Target, the phage antirepressor KilAC domain-containing protein from Pseudomonas (possibly one domain of it): MNRTIDQAAELLRQPPQQFRNRLKALGVLTKDSQLESRYEGSGYLFTRTKHYMNRGLGREVPYHVVMITERGIAYLAERLDIPYKEEAA
Starting binder, a nanobody, numbered like the target straight along the chain: QVQLQESGGGLVQPGGSLRLSCAASGSSVSLYEFGWYRQPPGKQREWVATIPKDGVITYADSVKGRFAISRDNAKNTVYLQMNDLKPEDTAVYYCNAERGLTSSWGQGTQVTVSS

Computed backbone of the complex, before any changes:
Amino acid sequence: MNRTIDQAAELLRQPPQQFRNRLKALGVLTKDSQLESRYEGSGYLFTRTKHYMNRGLGREVPYHVVMITERGIAYLAERLDIPYKEEAA
Amino acid sequence: QVQLQESGGGLVQPGGSLRLSCAASGSSVSLYEFGWYRQPPGKQREWVATIPKDGVITYADSVKGRFAISRDNAKNTVYLQMNDLKPEDTAVYYCNAERGLTSSWGQGTQVTVSS
């Protein structure tokens, strides 16, 4: 199950903004909350493109959401020293 | 505390090869996620490759297919094999080891690719 950053924060019982800031400090996220390139293709995190309707432009506009895999949750919990036990698949 | 020392840099012609070594002491390389970074002249340090403790090796797009990161537990050393070198690969190369919140860096080794 893939999760957004906020969903991962909830799962790990971390305040969402604090969790994002810690991911930036670790070099997982850029200062603009985009995924650092070293993690693309890692199997831990990835970027998913979503769209919203922009009424001013009259068309859908893409935006990027960072997603965290099941392996990524375990990885980040270990990196941040947060108790977490990954259930077997 | 892990301590890291890079070696193997030098002057090489375009199209040539070098192998960089990152010798670790004070702890086993098997416990760490390792990366190679480089700082080209007048530019910021940039990521090159990562070998996780467990998981998928990743590379920057600019080096895919030319560079290979590896780990030798018996020699307690991490390597970066660099093939088909180009002038834009000229940089000081740094080894990085990460475990939890801890990040350790070597002193760097100069790689110069020039005709």

Every structure and every effect on binding described here was computed by a prediction model, and nothing was measured in a lab.

If you have time, could you check whether T58N, in the second binding loop (CDR2), makes a stronger partner for the target than the starting design, our first reference?

Prediction: yes, a stronger partner. The binder's Thr58 hydrogen-bonds through its side chain to the backbone of the target's Arg38 and rests against Ser42. Asn58 keeps the Arg38 bond and adds one to the backbone of Glu40, giving up the Ser42 contact. A plausible reason is that the polar amide suits exposed backbone better than Thr does here. T58N is carried into the reference.

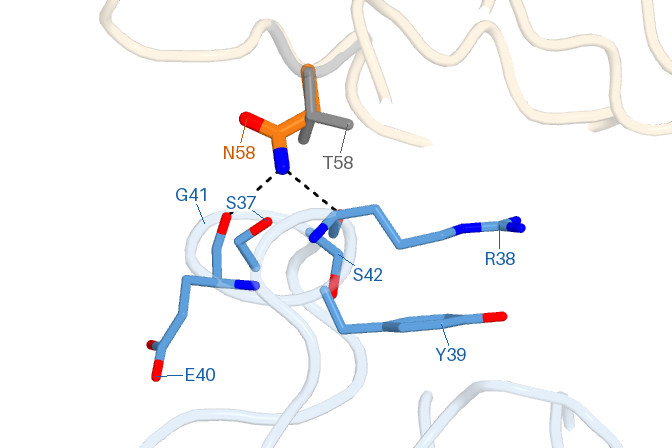
Close-up of T58N, with the old side chain gray, the new one orange and target residues including Arg38, Glu40 and Ser42 in blue. Dashes in these pictures mark polar contacts in a single prediction; a bond that most other predictions lack is treated as absent in the text.

Is the variant with G55A in CDR2 and G100Y in CDR3 a stronger binder than the reference?

Prediction: no, weaker. Gly55 makes only slight contact with the target's Tyr44 and Arg71, while Ala55 presses on Tyr44. Nearby, binder Asp54 loses the hydrogen bond its backbone made to Tyr44. At position 100, Tyr lies against Glu78 and keeps the backbone hydrogen bond to Arg79 that Gly100 already had. The lost Asp54 bond may be part of the cost, but the two edits can't be separated here. The reference stays as it was.

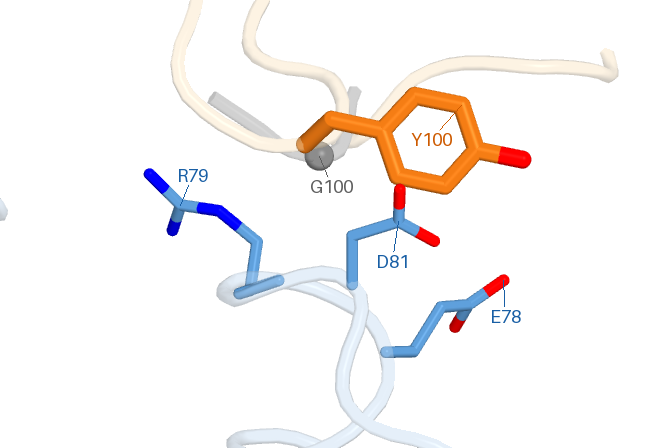
Close-up of G100Y beside the target's Glu78, Arg79 and Asp81.

Give me a call on P52R, in CDR2: keep, cut or indifferent?

Prediction: cut; binding is expected to worsen greatly. Pro52 only grazes Tyr44. Arg52 gains far more, lying against Tyr39 and Tyr44 and hydrogen-bonding to the backbone of Arg38. But the surroundings pay: Glu33 loses its salt bridge with Arg38, Asp54 loses its backbone bond to Tyr44, and Asn58 trades the Arg38 backbone for that of Gly41. One likely factor is charge, since this adds a positive side chain close to the target's own Arg38. The reference is unchanged.

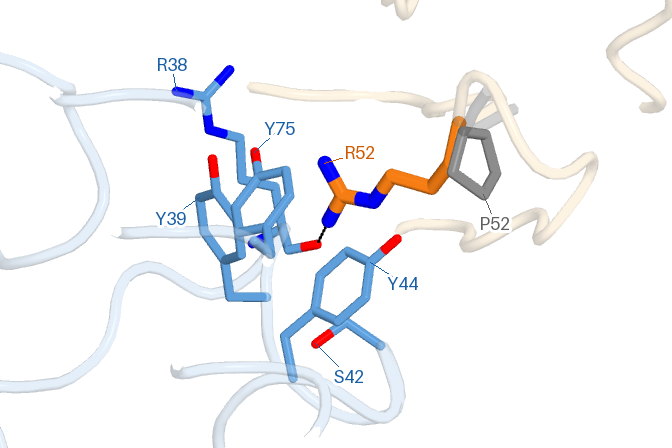
Close-up of P52R, with the target's Arg38, Tyr39, Ser42, Tyr44 and Tyr75.

Is binding gained or reduced with K53L plus N58T, both in CDR2?

Prediction: reduced, and by a lot. In the reference, Lys53 forms a salt bridge with the target's Glu78, and Asn58 holds the backbones of Arg38 and Glu40. The model can't settle on how the double variant sits, so its new contacts can't be read. Leu53 has no charge to offer Glu78, which makes it a reasonable suspect, particularly as Thr58 is simply the starting residue. Still, the edits were not tested apart. Neither is kept.

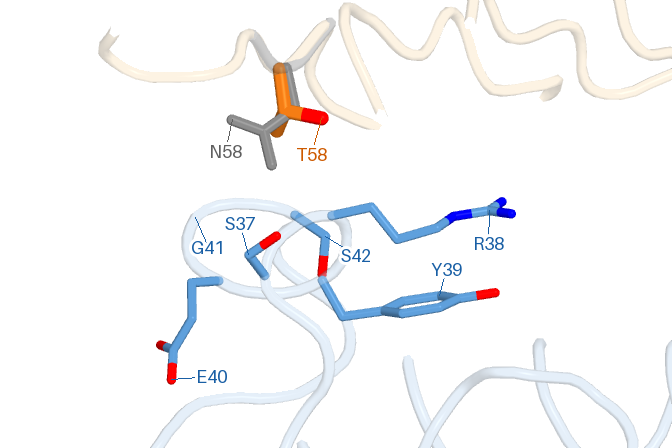
Close-up of N58T, laid onto the earlier design's pose, near the target's Arg38, Glu40 and Ser42.

If you have time, could you check whether N58D in CDR2 with L101T in CDR3 gives the target a better partner than the reference?

Prediction: no, a far weaker one. Asn58 bonds to the backbones of Arg38 and Glu40. Leu101 rests on the target's Leu80 while its backbone pairs with that of Arg79. No trustworthy arrangement emerges for the variant. Asp58 would bring a negative charge near Glu40, and Thr101 is less greasy than Leu, so either could plausibly hurt; this round can't say which does. The reference stands.

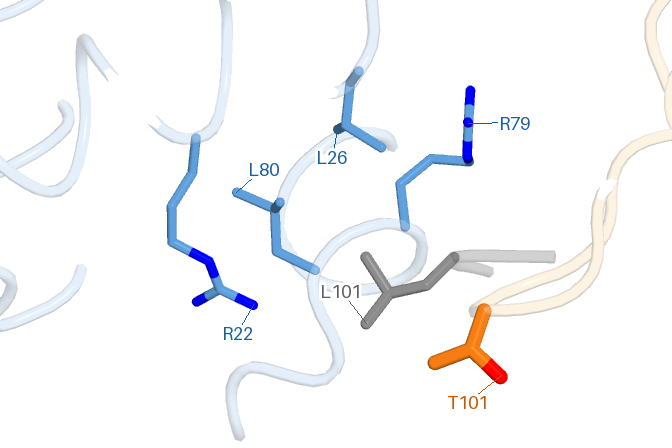
Close-up of L101T, laid onto the earlier design's pose, near the target's Arg22, Leu26, Arg79 and Leu80.

Is the D54L and N58D variant, with both edits in CDR2, a stronger binder than the reference?

Prediction: no, much weaker. Asp54 uses its backbone to hydrogen-bond with the target's Tyr44 and Arg71, and Asn58 holds the backbones of Arg38 and Glu40. Again the modelled position is too uncertain to show what replaces them. Leu54 swaps a charged side chain for a greasy one near Arg71, a poor match on paper, but N58D came along too and the blame can't be divided. Both edits are dropped.

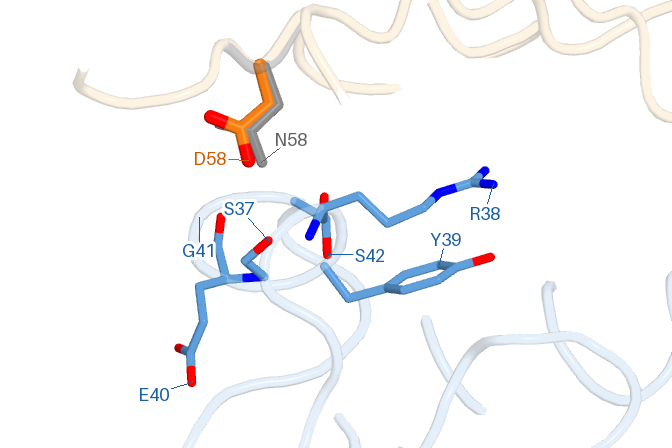
Close-up of N58D, laid onto the earlier design's pose, near the target's Arg38, Glu40 and Gly41.

Give me a call on N58T in CDR2 together with L101W in CDR3: keep, cut or indifferent?

Prediction: cut; binding is expected to fall sharply. Thr58 is the starting residue again, standing in for an Asn that bonds to the Arg38 and Glu40 backbones. Leu101 sits against Leu80 and pairs backbone to backbone with Arg79. The variant's placement is unclear, so what Trp101 touches is unknown. Its sheer bulk may not fit where Leu did, though that is a guess about a pair of edits. The reference stays put.

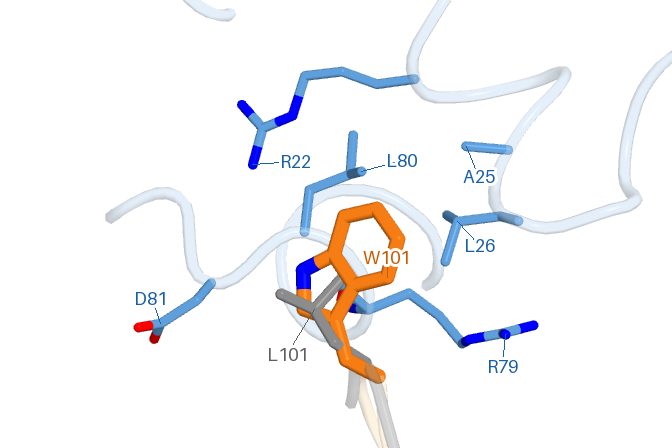
Close-up of L101W, with target residues including Leu26, Arg79 and Leu80.

Is binding gained or reduced with E33D, in CDR1?

Prediction: reduced, heavily. Glu33 is busy in the reference: it forms salt bridges with the target's Arg38 and Arg79, and hydrogen-bonds to Tyr75 while lying against it. With Asp33, the model no longer finds a dependable pose. The charge is the same but the side chain is shorter, so lost reach is the simplest inference. E33D is not carried forward.

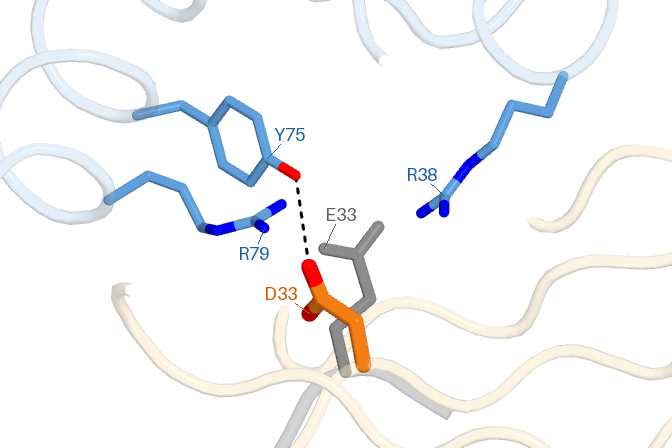
Close-up of E33D beside the target's Arg38, Tyr75 and Arg79.

If you have time, could you check whether P52F in CDR2 with L101I in CDR3 makes a stronger partner than the reference?

Prediction: yes, a stronger one. Pro52 barely reached Tyr44; Phe52 spreads over Tyr39, Ser42, Tyr44 and Tyr75. Ile101 moves its contact from Leu80 to Leu26 and gives up the backbone pairing with Arg79. Around them, Asp54 now bonds to Tyr44 through its side chain instead of its backbone, Val56 touches Ser42, and Glu98 loses some contact with Arg79. An aromatic ring among three tyrosines is an appealing explanation, but the gain belongs to the pair. Both edits join the reference.

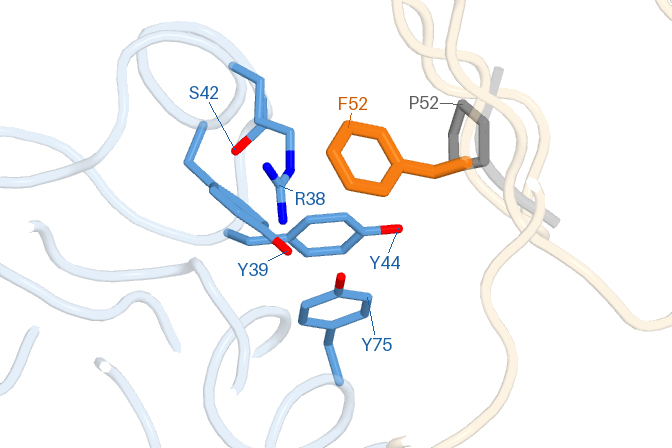
Close-up of P52F among the target's Arg38, Tyr39, Ser42, Tyr44 and Tyr75.

Is the variant with V56T and N58T, both in CDR2, a stronger binder than this new reference?

Prediction: yes, stronger. Val56 only touches Ser42; Thr56 keeps that contact and adds a hydrogen bond to the target's Arg71. Thr58 gives up the Glu40 bond, keeps the one to the Arg38 backbone and regains contact with Ser42. A polar side chain facing Arg71 probably helps, although the two edits arrive together. Both are carried forward, so position 58 is back to its starting Thr.

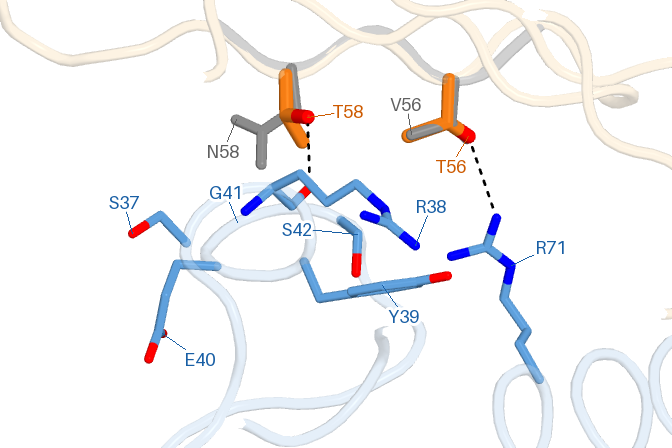
Close-up of V56T and N58T, with target residues including Arg38, Ser42 and Arg71.

Give me a call on T58D in CDR2 with G100Y in CDR3: keep, cut or indifferent?

Prediction: cut; binding is expected to worsen greatly. Thr58 bonds to the Arg38 backbone and rests on Ser42, whereas Asp58 shifts both kinds of contact to Gly41. Tyr100 lies against Glu78 and retains the backbone bond to Arg79. Losing the Arg38 anchor may matter, but the listed contacts alone don't account for so large a drop. The reference remains.

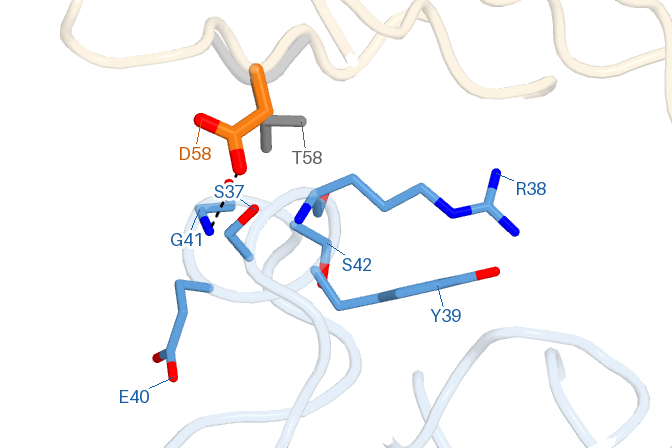
Close-up of T58D near the target's Arg38, Glu40, Gly41 and Ser42.

Is binding gained or reduced with T56S in CDR2 plus G100Y in CDR3?

Prediction: neither; it's essentially unchanged. Ser56 keeps the hydrogen bond to Arg71 but loses Thr's contact with Ser42. Tyr100 again adds contact with Glu78 while its backbone holds Arg79, and Thr58 picks up contact with Arg38. Ser keeps the hydroxyl that Thr offers Arg71, which may be why little is lost. The reference is not replaced.

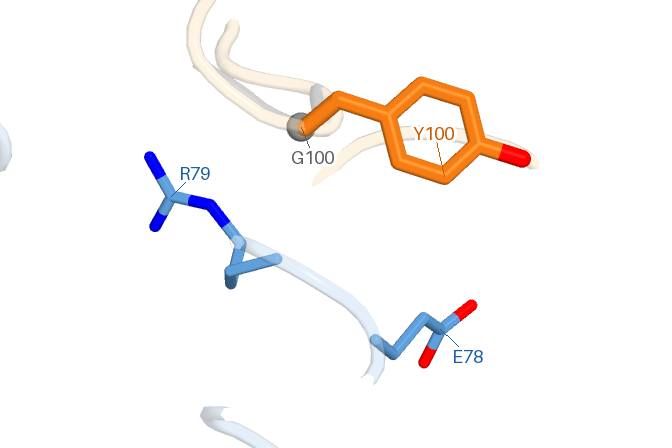
Close-up of G100Y beside the target's Glu78 and Arg79.

If you have time, could you check whether G100R, in CDR3, gives the target a stronger partner than the reference?

Prediction: no, an equivalent one. Gly100 contributes a backbone hydrogen bond to Arg79. Arg100 keeps it and adds a salt bridge with the target's Asp81, a sound pairing of opposite charges that nonetheless buys no predicted gain. The contacts don't say why. The reference stays the same.

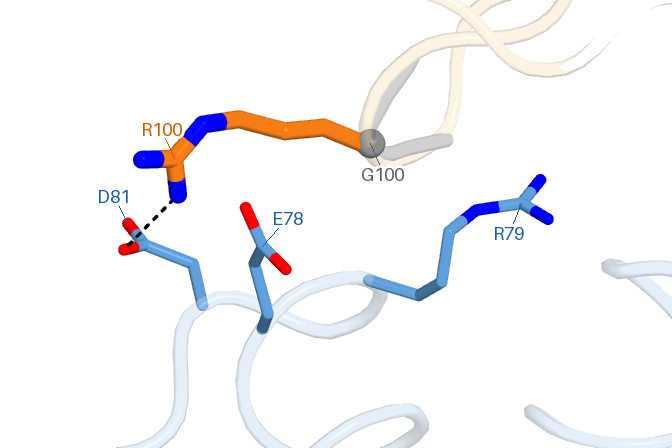
Close-up of G100R with the target's Glu78, Arg79 and Asp81.

Is the E33M variant, changed in CDR1, a stronger binder than the reference?

Prediction: no, equivalent. Glu33 now hydrogen-bonds to Tyr75, lies against it and forms a salt bridge with Arg79. Met33 keeps only the contact with Tyr75. Met is a long, greasy side chain, so its hold on the Tyr75 ring may make up for the lost charge. The reference keeps Glu33.

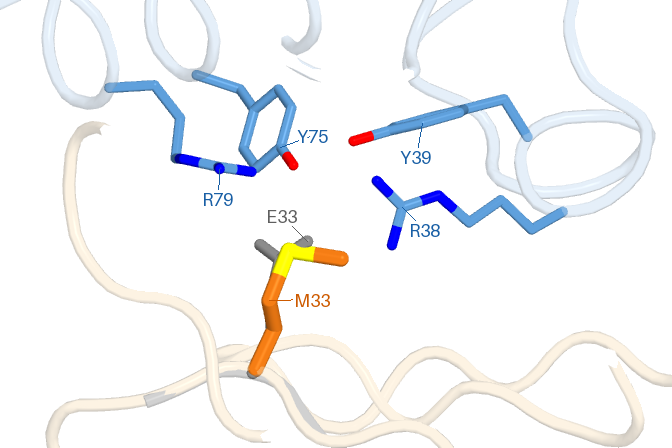
Close-up of E33M with the target's Arg38, Tyr39, Tyr75 and Arg79.

Give me a call on F52I in CDR2 with G100N in CDR3: keep, cut or indifferent?

Prediction: cut; a large loss is expected. Phe52 covers Tyr39, Ser42, Tyr44 and Tyr75, while Ile52 reaches only Tyr44. Glu33 also loses its contact with Tyr75. Asn100 keeps the backbone bond to Arg79, so the visible damage is around position 52, where a smaller, non-aromatic side chain covers less. That points to F52I without proving it. Neither edit is kept.

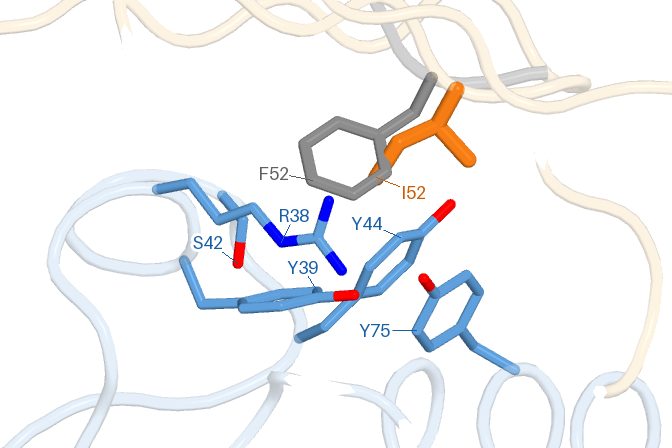
Close-up of F52I among the target's Arg38, Tyr39, Ser42, Tyr44 and Tyr75.

Is binding gained or reduced with D54S and T58I, both in CDR2?

Prediction: reduced, by a wide margin. Asp54 hydrogen-bonds to Tyr44 and forms a salt bridge with Arg71; Thr58 holds the Arg38 backbone and touches Ser42. In the variant the binder is modelled in a different place, with Ser54 bonding to the target's Glu10 and Ile58 lying against Arg13, Gln14 and Pro15. Ser can't supply Asp's charge and Ile can't hydrogen-bond through its side chain, so the original site may have lost its grip, but the shares are unknown. The reference stands.

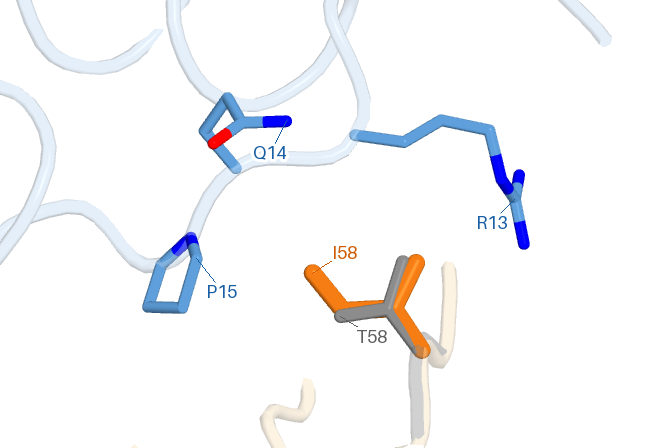
Close-up of T58I near the target's Arg13, Gln14 and Pro15, with the old binder laid onto the new pose.

The best design overall is the one from the V56T and N58T round. It differs from the start by P52F, V56T and L101I, and is predicted to bind far more strongly.

Final binder: QVQLQESGGGLVQPGGSLRLSCAASGSSVSLYEFGWYRQPPGKQREWVATIFKDGTITYADSVKGRFAISRDNAKNTVYLQMNDLKPEDTAVYYCNAERGITSSWGQGTQVTVSS

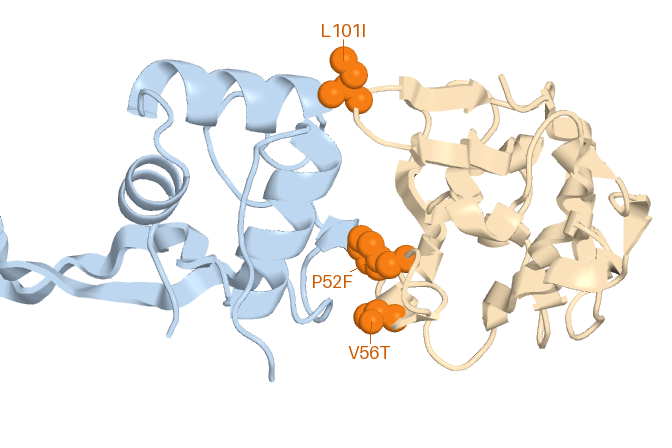
The whole final complex, with the target pale blue, the binder pale orange and the side chains that differ from the start shown as orange spheres.

What does this target want from a binder? The predictions favor a CDR2 that is aromatic at one point and polar around it. Position 52 seems to want a broad aromatic side chain over Tyr39, Tyr44 and Tyr75; Arg fared badly there alone, and Ile did in a pair. Position 58 favors a small, uncharged, polar side chain that can hold the Arg38 backbone: Thr and Asn both serve, while every variant with Asp, and the one with Ile, fell far behind, always alongside another edit. Position 56 suits a hydroxyl facing Arg71. Keeping Lys53 opposite Glu78 and Asp54 opposite Arg71 looks prudent, though their replacements were tested only in pairs.

In CDR1, position 33 favors length: Glu and Met come out level in the later design, while the shorter Asp did badly in an earlier one. In CDR3, position 101 looks suited to Leu or Ile against the target's leucines, with Thr and Trp both appearing in failed pairs. Position 100 holds Arg79 through its backbone, so its side chain matters less: Arg changes nothing, and Tyr is tolerated in at least one pairing. Above all, avoid adding positive charge beside Arg38, or giving up several polar anchors in exchange for one new contact.